# An antibody Fv against a DUF6922 protein

The starting design is an antibody Fv modelled against a DUF6922 domain-containing protein from Bacillota. Every structure here is computed, and every gain, loss or tie in binding is an estimate rather than a measurement.

Target: MKKTIPERFKIYFWDVNIDEIDLEKHKRFVIERILNYGDHQALFWLKENYDETMIKEAVKKSRNLTRKTARFWQAYFNLSEEEMRCFTKF

Starting design: VH: QVQLVESGGGLVQPGGSLRLSCAASGFTSENYLMSWVRQAPGKGLEWVSAISDSRGSTYYADSVKGRFTISRDNSKNTLYLQMNSLRAEDTAVYYCARKDVPLDDRPDSDVWGQGTLVTVSS VL: QSALTQPASVSGSPGQSITISCTGTSSDVGKLLFVSWYQQHPGKAPKLMIYGVDKRPSGVSNRFSGSKSGNTASLTISGLQAGDEADYYCSSLSVKEMTFVFGTGTKVEIK

In silico complex, binder last:
């Protein structure tokens, strides 16, 4: 059975076609949305489905993190601003 | 190929009602978030309402809550906006739009209709 | 009330570059997530020029580019041409509030 977004977290994806989300193919989108808007339970779910390497890559490559989220995960992963696309202009 | 066509605009008195329609072709509207956006003469764009994918959840701007109702008839691939208790400030061209948030392999594919004019005047 | 502020107008000469700013407020809508830019000529529907802050849809000239820094998103039009004279709107999504907002709009004038 392919894993899907649990019902209690589908509200974070109100603006898209929920049935088209694939947790492997769209992992960056799912990670970004949960890091920005999810509660503690959503974050635990995220960590059960994606290892820290995958989450770290999303943090580095995303342009879609809020400032608060980007700064928190910058500190958590000990990243420089130059390593994060959220803090570079290009 | 992909098209949205609005209809149902017209002249109506304050306190009146009007129902707008938006016929979609070239895609299945139930698979997308669909929105109404309006523009008063000489003014900017204002988002009015949206309806989600097959889940059918509805969302409204504060300026229209309680007065407007968005709905969708999937058998006709058509979006509706029921507008009640109309006011002069509701006078605008009303556009329907398909908005999507990009997934990794799907670029944003906004689609807009040509608009339908609603005039609320005595 | 709009949470995205744009200058009322920006002008430039043919061939020059101009930049239109879109500044978010401290509200959730002003977080500038999934910023899009629309071009609108008089009497026409808006046309999407930039989505996802800096991506161009197929068929949009590479003279149009987008960027974001802090609470400000920018649209840059290089090689300004007569056909670029139009109104331009930024837009943003608030995932938490489940709303969309448009900026106040900018008229681009060729002088």
């Amino acid at each position: 059975m392919k894993k899907t977004i649990p019902e209690r977290f589908k509200i974070y994806f109100w603006d898209v076609n929920i049935d088209e989300i694939d947790l492997e193919k769209h992992k960056r989108f799912v990670i970004e949305r949960i890091l920005n808007y999810g509660d503690h339970q959503a974050l635990f779910w995220l960590k059960e489905n994606y290892d820290e390497t995958m989450i770290k890559e999303a943090v580095k490559k995303s342009r879609n993190l809020t400032r608060k989220t980007a700064r928190f995960w910058q500190a958590y992963f000990n990243l420089s601003e130059e390593e994060m696309r959220c803090f570079t202009k290009f | 190929q992909v098209q949205l066509v609005e209809s149902g605009g017209g002249l109506v008195q304050p306190g009146g009602s009007l129902r707008l329609s938006c016929a979609a072709s070239g895609f299945t509207s139930e698979n997308y978030l669909m929105s109404w956006v309006r523009q008063a003469p000489g003014k900017g764009l204002e988002w009015v309402s949206a309806i989600s994918d097959s889940r059918g959840s509805t969302y409204y701007a504060d300026s229209v809550k309680g007065r407007f109702t968005i709905s969708r008839d999937n058998s006709k691939n058509t979006l509706y906006l029921q507008m009640n208790s109309l006011r002069a400030e509701d006078t605008a061209v009303y556009y329907c739009a398909r908005k999507d948030v990009p997934l990794d392999d799907r670029p944003d594919s906004d689609v807009w209709g040509q608009g339908t004019l609603v005039t609320v005047s005595s | 009330q709009s949470a995205l502020t744009q200058p009322a107008s920006v002008s430039g000469s043919p061939g020059q570059s101009i930049t239109i700013s879109c500044t978010g407020t401290s509200s959730d809508v002003g977080k500038l997530l999934f910023v899009s830019w629309y071009q609108q000529h008089p009497g026409k529907a808006p046309k999407l020029m930039i989505y996802g802050v800096d991506k161009r849809p197929s068929g949009v000239s590479n003279r149009f580019s987008g960027s974001k820094s802090g609470n400000t998103a920018s649209l840059t039009i290089s090689g300004l041409q007569a056909g670029d004279e139009a109104d331009y709107y930024c837009s943003s999504l608030s995932v938490k509030e489940m709303t969309f907002v448009f900026g106040t709009g900018t008229k681009v004038e060729i002088k």

Numbering is sequential along each chain. Binder residues carry a VH or VL label, and unlabelled residues belong to the target.

The Fv gathers around the target loop from W14 to N17. VH L33, VH Y59 and several CDR-L3 side chains surround W14, while VH R55 hydrogen-bonds to the backbone of K10, F13 and V16. CDR-H3 reaches toward K25, H26 and F29, and VL extends across Y37 to R63 and N64. This design begins as the current lead.

## CDR-H3 and the loops around W14

Do L to I at VH position 33 and D to S at VH position 104 damage the interface?

Prediction: Yes, binding likely suffers. VH L33 rests on W14 and D15, and VH D104 grazes K25, H26 and R28. The variant docks differently, with VH I33 against H40, Q41 and F44 and VH S104 hydrogen-bonded through its backbone to K68. Even conservative-looking changes can accompany a different pose.

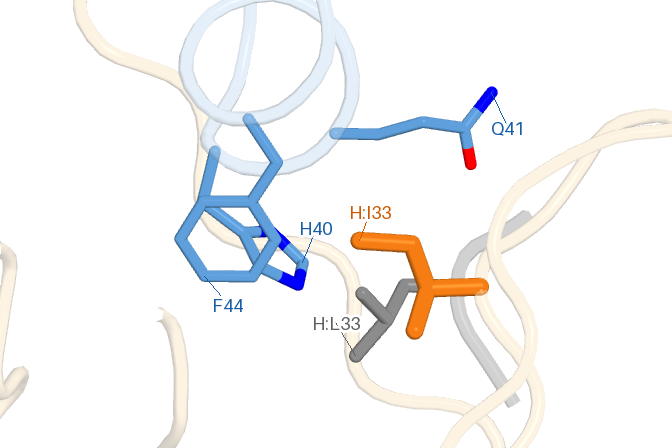
VH L to I at position 33 near H40, Q41 and F44, with the old binder overlaid on the new pose, the old side chain gray, the new one orange and target residues blue. Here and below, any dashes link polar atoms that lie close in one sampled model; the description keeps to bonds found in a majority of the models.

Is V to R at VH position 101, with R to K at VH position 106, an improvement or a regression?

Prediction: A large regression. VH V101 lies against D15 and V16, and VH R106 forms a salt bridge with E20. The variant has no reliable pose. Lysine keeps the charge, but a long arginine may fit poorly where valine sits.

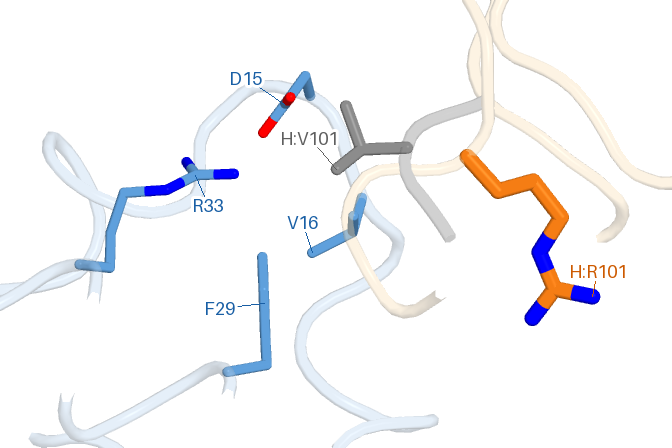
VH V to R at position 101, with D15, V16, F29 and R33.

Do D to E at VL position 54 and V to W at VL position 95 make a poorer binder?

Prediction: Yes, a poorer binder. VL D54 pairs with R63, while VL V95 nestles against R33 and Y37 and makes a backbone hydrogen bond to W14. The variant cannot be placed with confidence, so crowding by tryptophan is only a possibility.

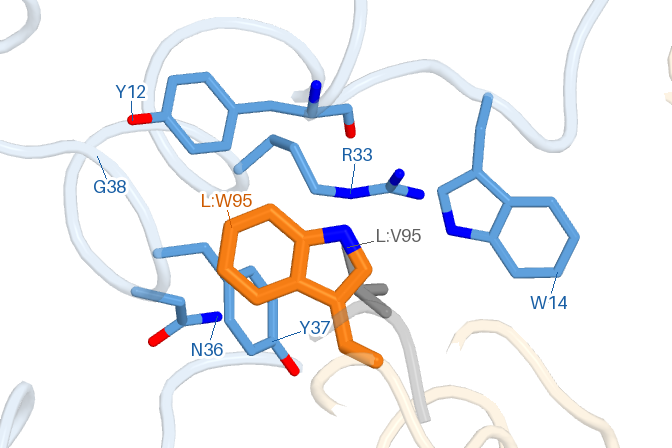
VL V to W at position 95, overlaid on the earlier pose near W14, R33 and Y37.

Do D to Y at VH position 53 and D to N at VL position 54 harm binding?

Prediction: Yes, binding likely weakens, and the pose becomes uncertain. VH D53 contacts N17 and hydrogen-bonds to the I18 backbone, a role suited to a short polar group. VL N54 lacks the charge for the R63 salt bridge. Either change could be responsible.

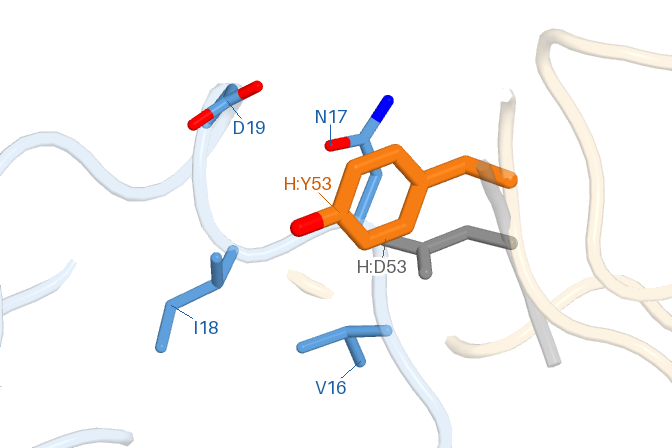
VH D to Y at position 53, beside N17 and I18.

Is S to T at VH position 54, with K to W at VL position 96, a step forward or back?

Prediction: A long step back, with no dependable pose. VH S54 only brushes D19, whereas VL K96 lies along Y37. A rigid indole may be unable to follow a flexible lysine's path.

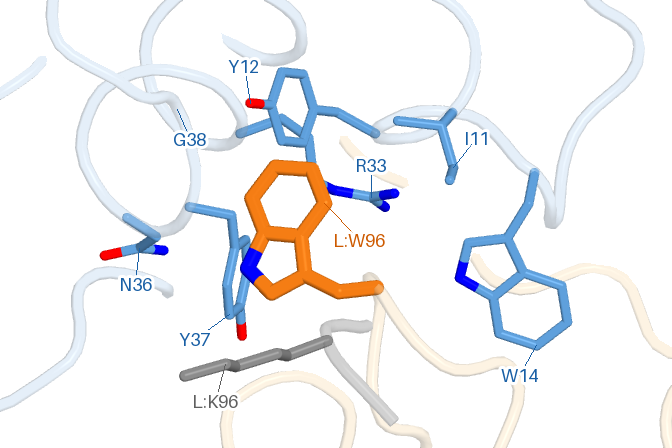
VL K to W at position 96, overlaid on the earlier pose near Y37.

Do L to I at VH position 103 and V to F at VL position 95 give a weaker binder?

Prediction: No, a roughly equivalent one, in another pose. VH position 103 trades H26 and F29 for R8, F9, I11 and Y12. VL F95 leaves W14, R33 and Y37 for a patch including L43, K47, W73 and Y76. The tie says little about fit at the original site, and the current lead stays.

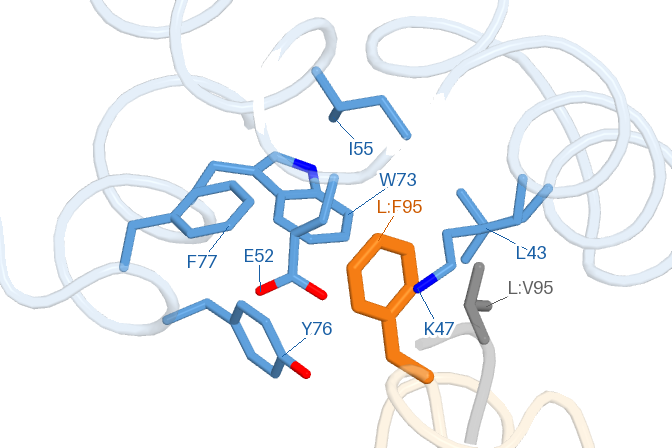
VL V to F at position 95 near L43, K47, W73 and Y76, with the old binder overlaid on the new pose.

Do L to V at VH position 103 and M to I at VL position 98 damage the interface?

Prediction: Yes, binding likely suffers badly, and no convincing pose emerges. VH L103 reaches H26 and F29, and VL M98 reaches I11 and W14. Both replacements are hydrophobic but shorter and beta-branched, suggesting that shape matters.

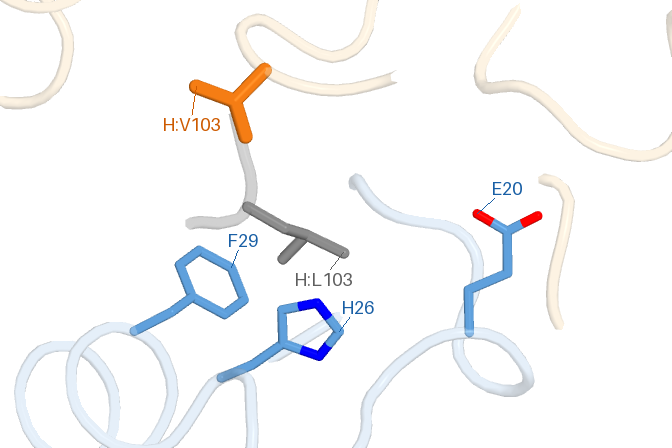
VH L to V at position 103, overlaid on the earlier pose near H26 and F29.

## CDR-L1, CDR-H2 and their neighbours

Is K to D at VL position 31, with L to N at VL position 33, an improvement or a regression?

Prediction: An improvement. VL K31 has no stable contact, but VL D31 touches T66 and hydrogen-bonds to the R67 backbone. VL L33 rests on Y37 and N64, whereas VL N33 contacts R63 and F90 and forms backbone-mediated hydrogen bonds with R63 and N64. Short polar groups plausibly suit this arginine-bearing edge, although VL F100 loosens from W14. Both substitutions enter the current lead.

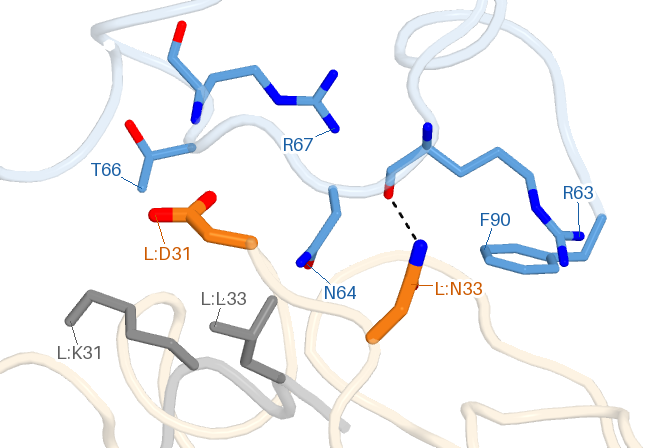
VL K to D at position 31 and L to N at position 33 near R63, N64, T66 and R67, with the old binder overlaid on the new pose.

Do S to D at VH position 52 and M to Q at VL position 98 make a poorer binder?

Prediction: Yes, a far poorer one, without a reliable pose. VH S52 skims W14, and VL M98 covers I11 and W14. Adding charge and polarity around these hydrophobic residues may be costly.

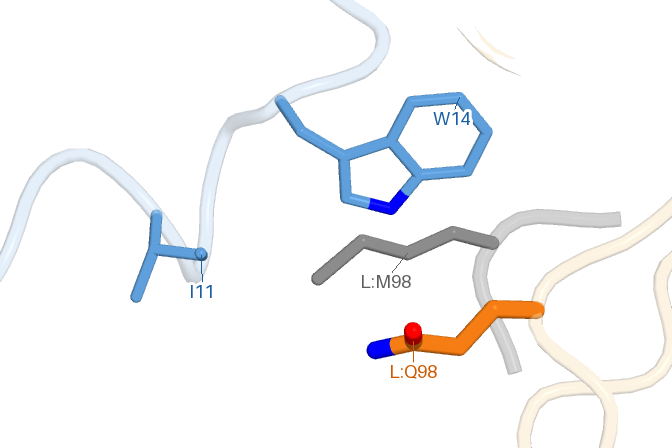
VL M to Q at position 98, overlaid on the earlier pose beside I11 and W14.

Do R to G at VH position 55 and D to N at VL position 31 hurt the interface?

Prediction: Yes, likely severely, leaving the pose unresolved. Glycine cannot reproduce VH R55's hydrogen bonds to the K10, F13 and V16 backbone or its contact with I18. Asparagine removes a negative charge beside R67.

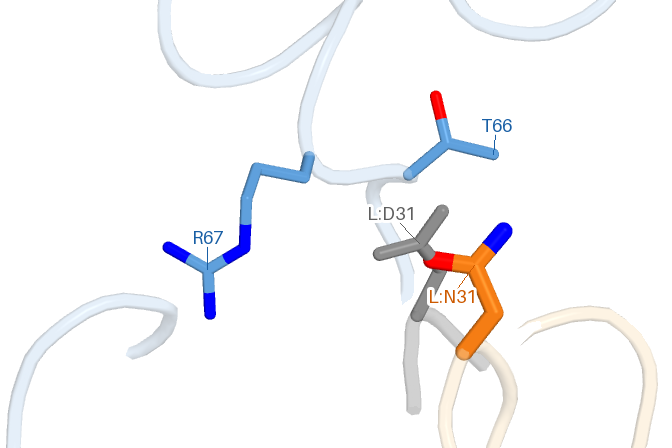
VL D to N at position 31, with T66 and R67.

Is R to Q at VH position 55, with D to Y at VL position 31, a gain or a loss?

Prediction: A large loss, with no trustworthy pose. Glutamine offers less reach and fewer hydrogen-bond donors than arginine. Tyrosine puts a bulky ring where aspartate meets the R67 backbone.

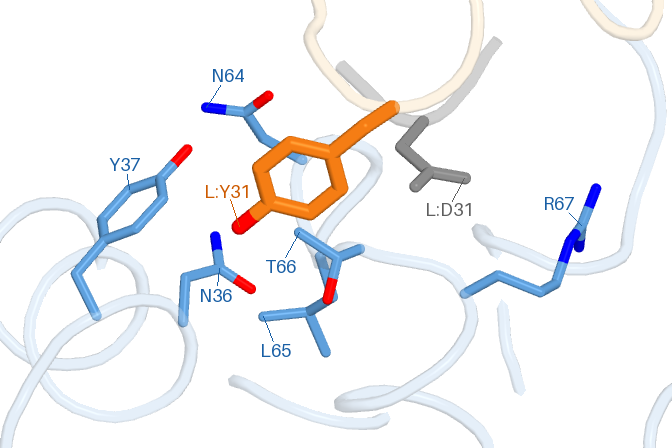
VL D to Y at position 31, overlaid on the earlier pose near T66 and R67.

Do R to A at VH position 55 and M to Y at VL position 98 give a weaker binder?

Prediction: Yes, a weaker binder. VH A55 contacts W14 but loses arginine's hydrogen bonds, and VL Y98 keeps W14 without I11. VH D53 releases N17 and I18, and VL D31 loses its bond to R67. A new contact between VL L32 and L65 apparently cannot compensate.

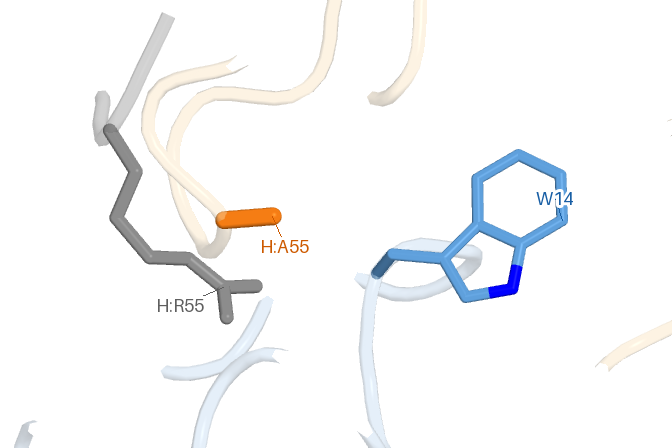
VH R to A at position 55 beside W14, with the old binder overlaid on the new pose.

Do R to W at VH position 55 and D to Q at VL position 31 damage the interface?

Prediction: Yes, binding likely drops sharply, and the pose is uncertain. Tryptophan's single side-chain donor is unlikely to replace arginine's network, and glutamine is longer than aspartate and uncharged.

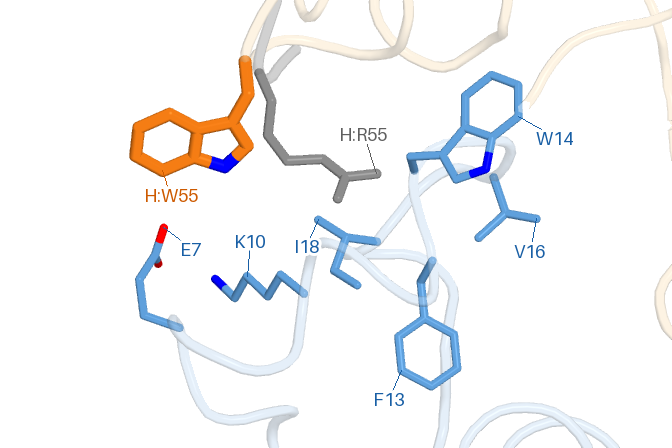
VH R to W at position 55, overlaid on the earlier pose near K10, F13, V16 and I18.

Is Y to R at VH position 59, with D to E at VL position 31, an improvement or a regression?

Prediction: A regression. VH Y59 sits against W14, but VH R59 only grazes it and I11. VL E31 keeps the charge yet loses the R67 backbone bond, hinting that length matters too. VL L32 gains contact with L65.

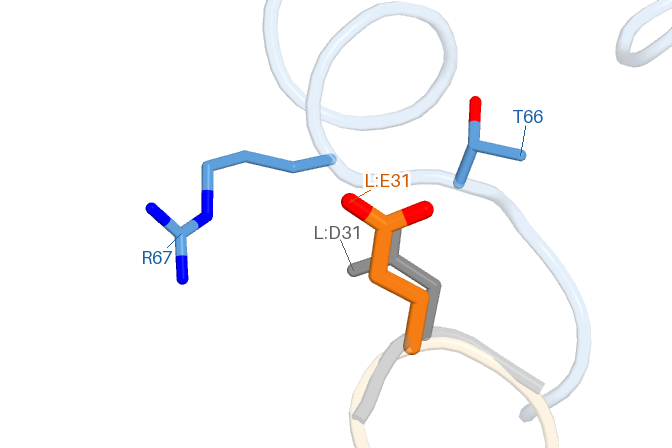
VL D to E at position 31, with T66 and R67.

## CDR-L1 and CDR-L3

Do F to Y at VL position 34 and T to S at VL position 99 make a poorer binder?

Prediction: No, a better binder. VL F34 contacts N64, while VL Y34 lies against R33 and hydrogen-bonds to it. VL position 99 just brushes W14 either way, and VL N33 loses R63. The added hydroxyl is a plausible explanation, though it is not tested alone. Both substitutions join the current lead.

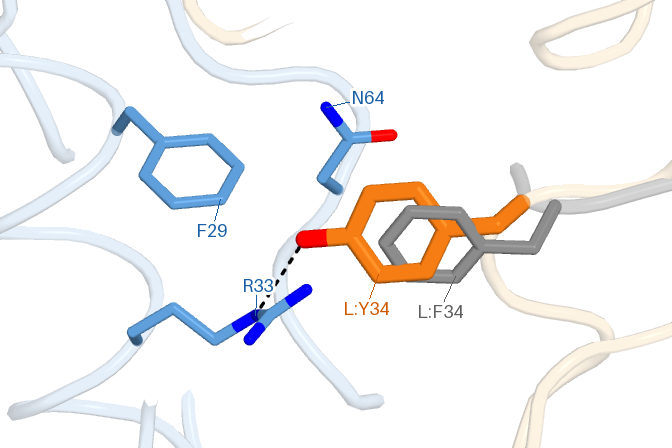
VL F to Y at position 34, with F29, R33 and N64.

Do M to Q at VL position 98 and F to Y at VL position 100 harm binding?

Prediction: Yes, binding likely suffers. VL Y100 sits closer against W14 and VL V53 gains F90, but VL Q98 retains only W14, giving up I11. VH D104 also loses a hydrogen bond to H26. Methionine may bridge the two hydrophobic residues better.

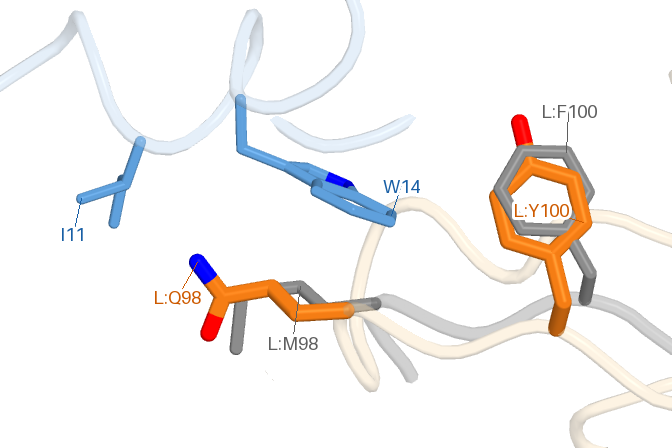
VL M to Q at position 98 and F to Y at position 100, with I11 and W14.

Is D to Y at VL position 31, with V to R at VL position 95, an improvement or a regression?

Prediction: A large regression, with a shifted pose. VL Y31 touches Y37 and T66 but forfeits the hydrogen bond and salt bridge that VL D31 now makes with R67. VL R95 holds none of valine's contacts, perhaps repelled by R33. VH gains some contacts along D15 to N17, but VH D104 loses its bonds to K25 and H26.

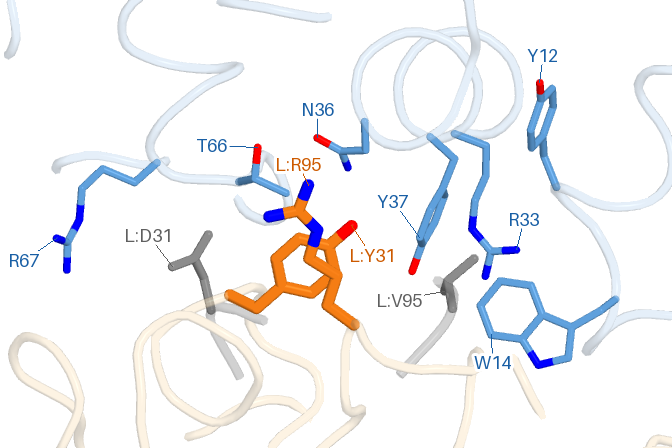
VL D to Y at position 31 and V to R at position 95, with W14, R33, Y37, T66 and R67.

## The whole interface

The best design carries four VL substitutions: K to D at position 31, L to N at position 33, F to Y at position 34 and T to S at position 99. It is predicted to bind far better than the start, with moderate confidence in the modelled interface.

Final design: VH: QVQLVESGGGLVQPGGSLRLSCAASGFTSENYLMSWVRQAPGKGLEWVSAISDSRGSTYYADSVKGRFTISRDNSKNTLYLQMNSLRAEDTAVYYCARKDVPLDDRPDSDVWGQGTLVTVSS VL: QSALTQPASVSGSPGQSITISCTGTSSDVGDLNYVSWYQQHPGKAPKLMIYGVDKRPSGVSNRFSGSKSGNTASLTISGLQAGDEADYYCSSLSVKEMSFVFGTGTKVEIK

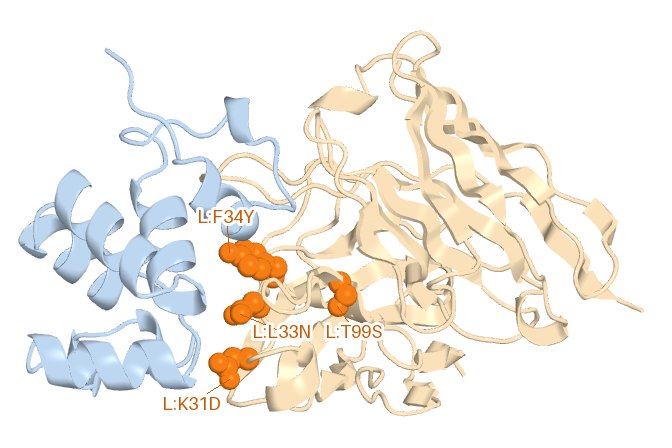
The final complex, with the target pale blue, the binder pale orange and changed side chains as orange spheres.

Because substitutions come in pairs, preferences at single positions remain inferences. The predictions favor a hydrophobic cradle for W14, built from VH L33, VH Y59, VL L93 and VL M98, with compact VL V95 against R33 and Y37 and VH L103 reaching F29. They favor arginine at VH position 55 and aspartate at VH position 53 to bond with the target's backbone.

At the target's basic residues, they favor aspartates at VL position 31 for R67, VL position 54 for R63 and VH position 104 for K25, plus tyrosine at VL position 34 for R33. They argue against replacing VH R55, VL D31 or VL M98, adding bulk at VL positions 95 and 96 in this pose, and placing new charges beside W14.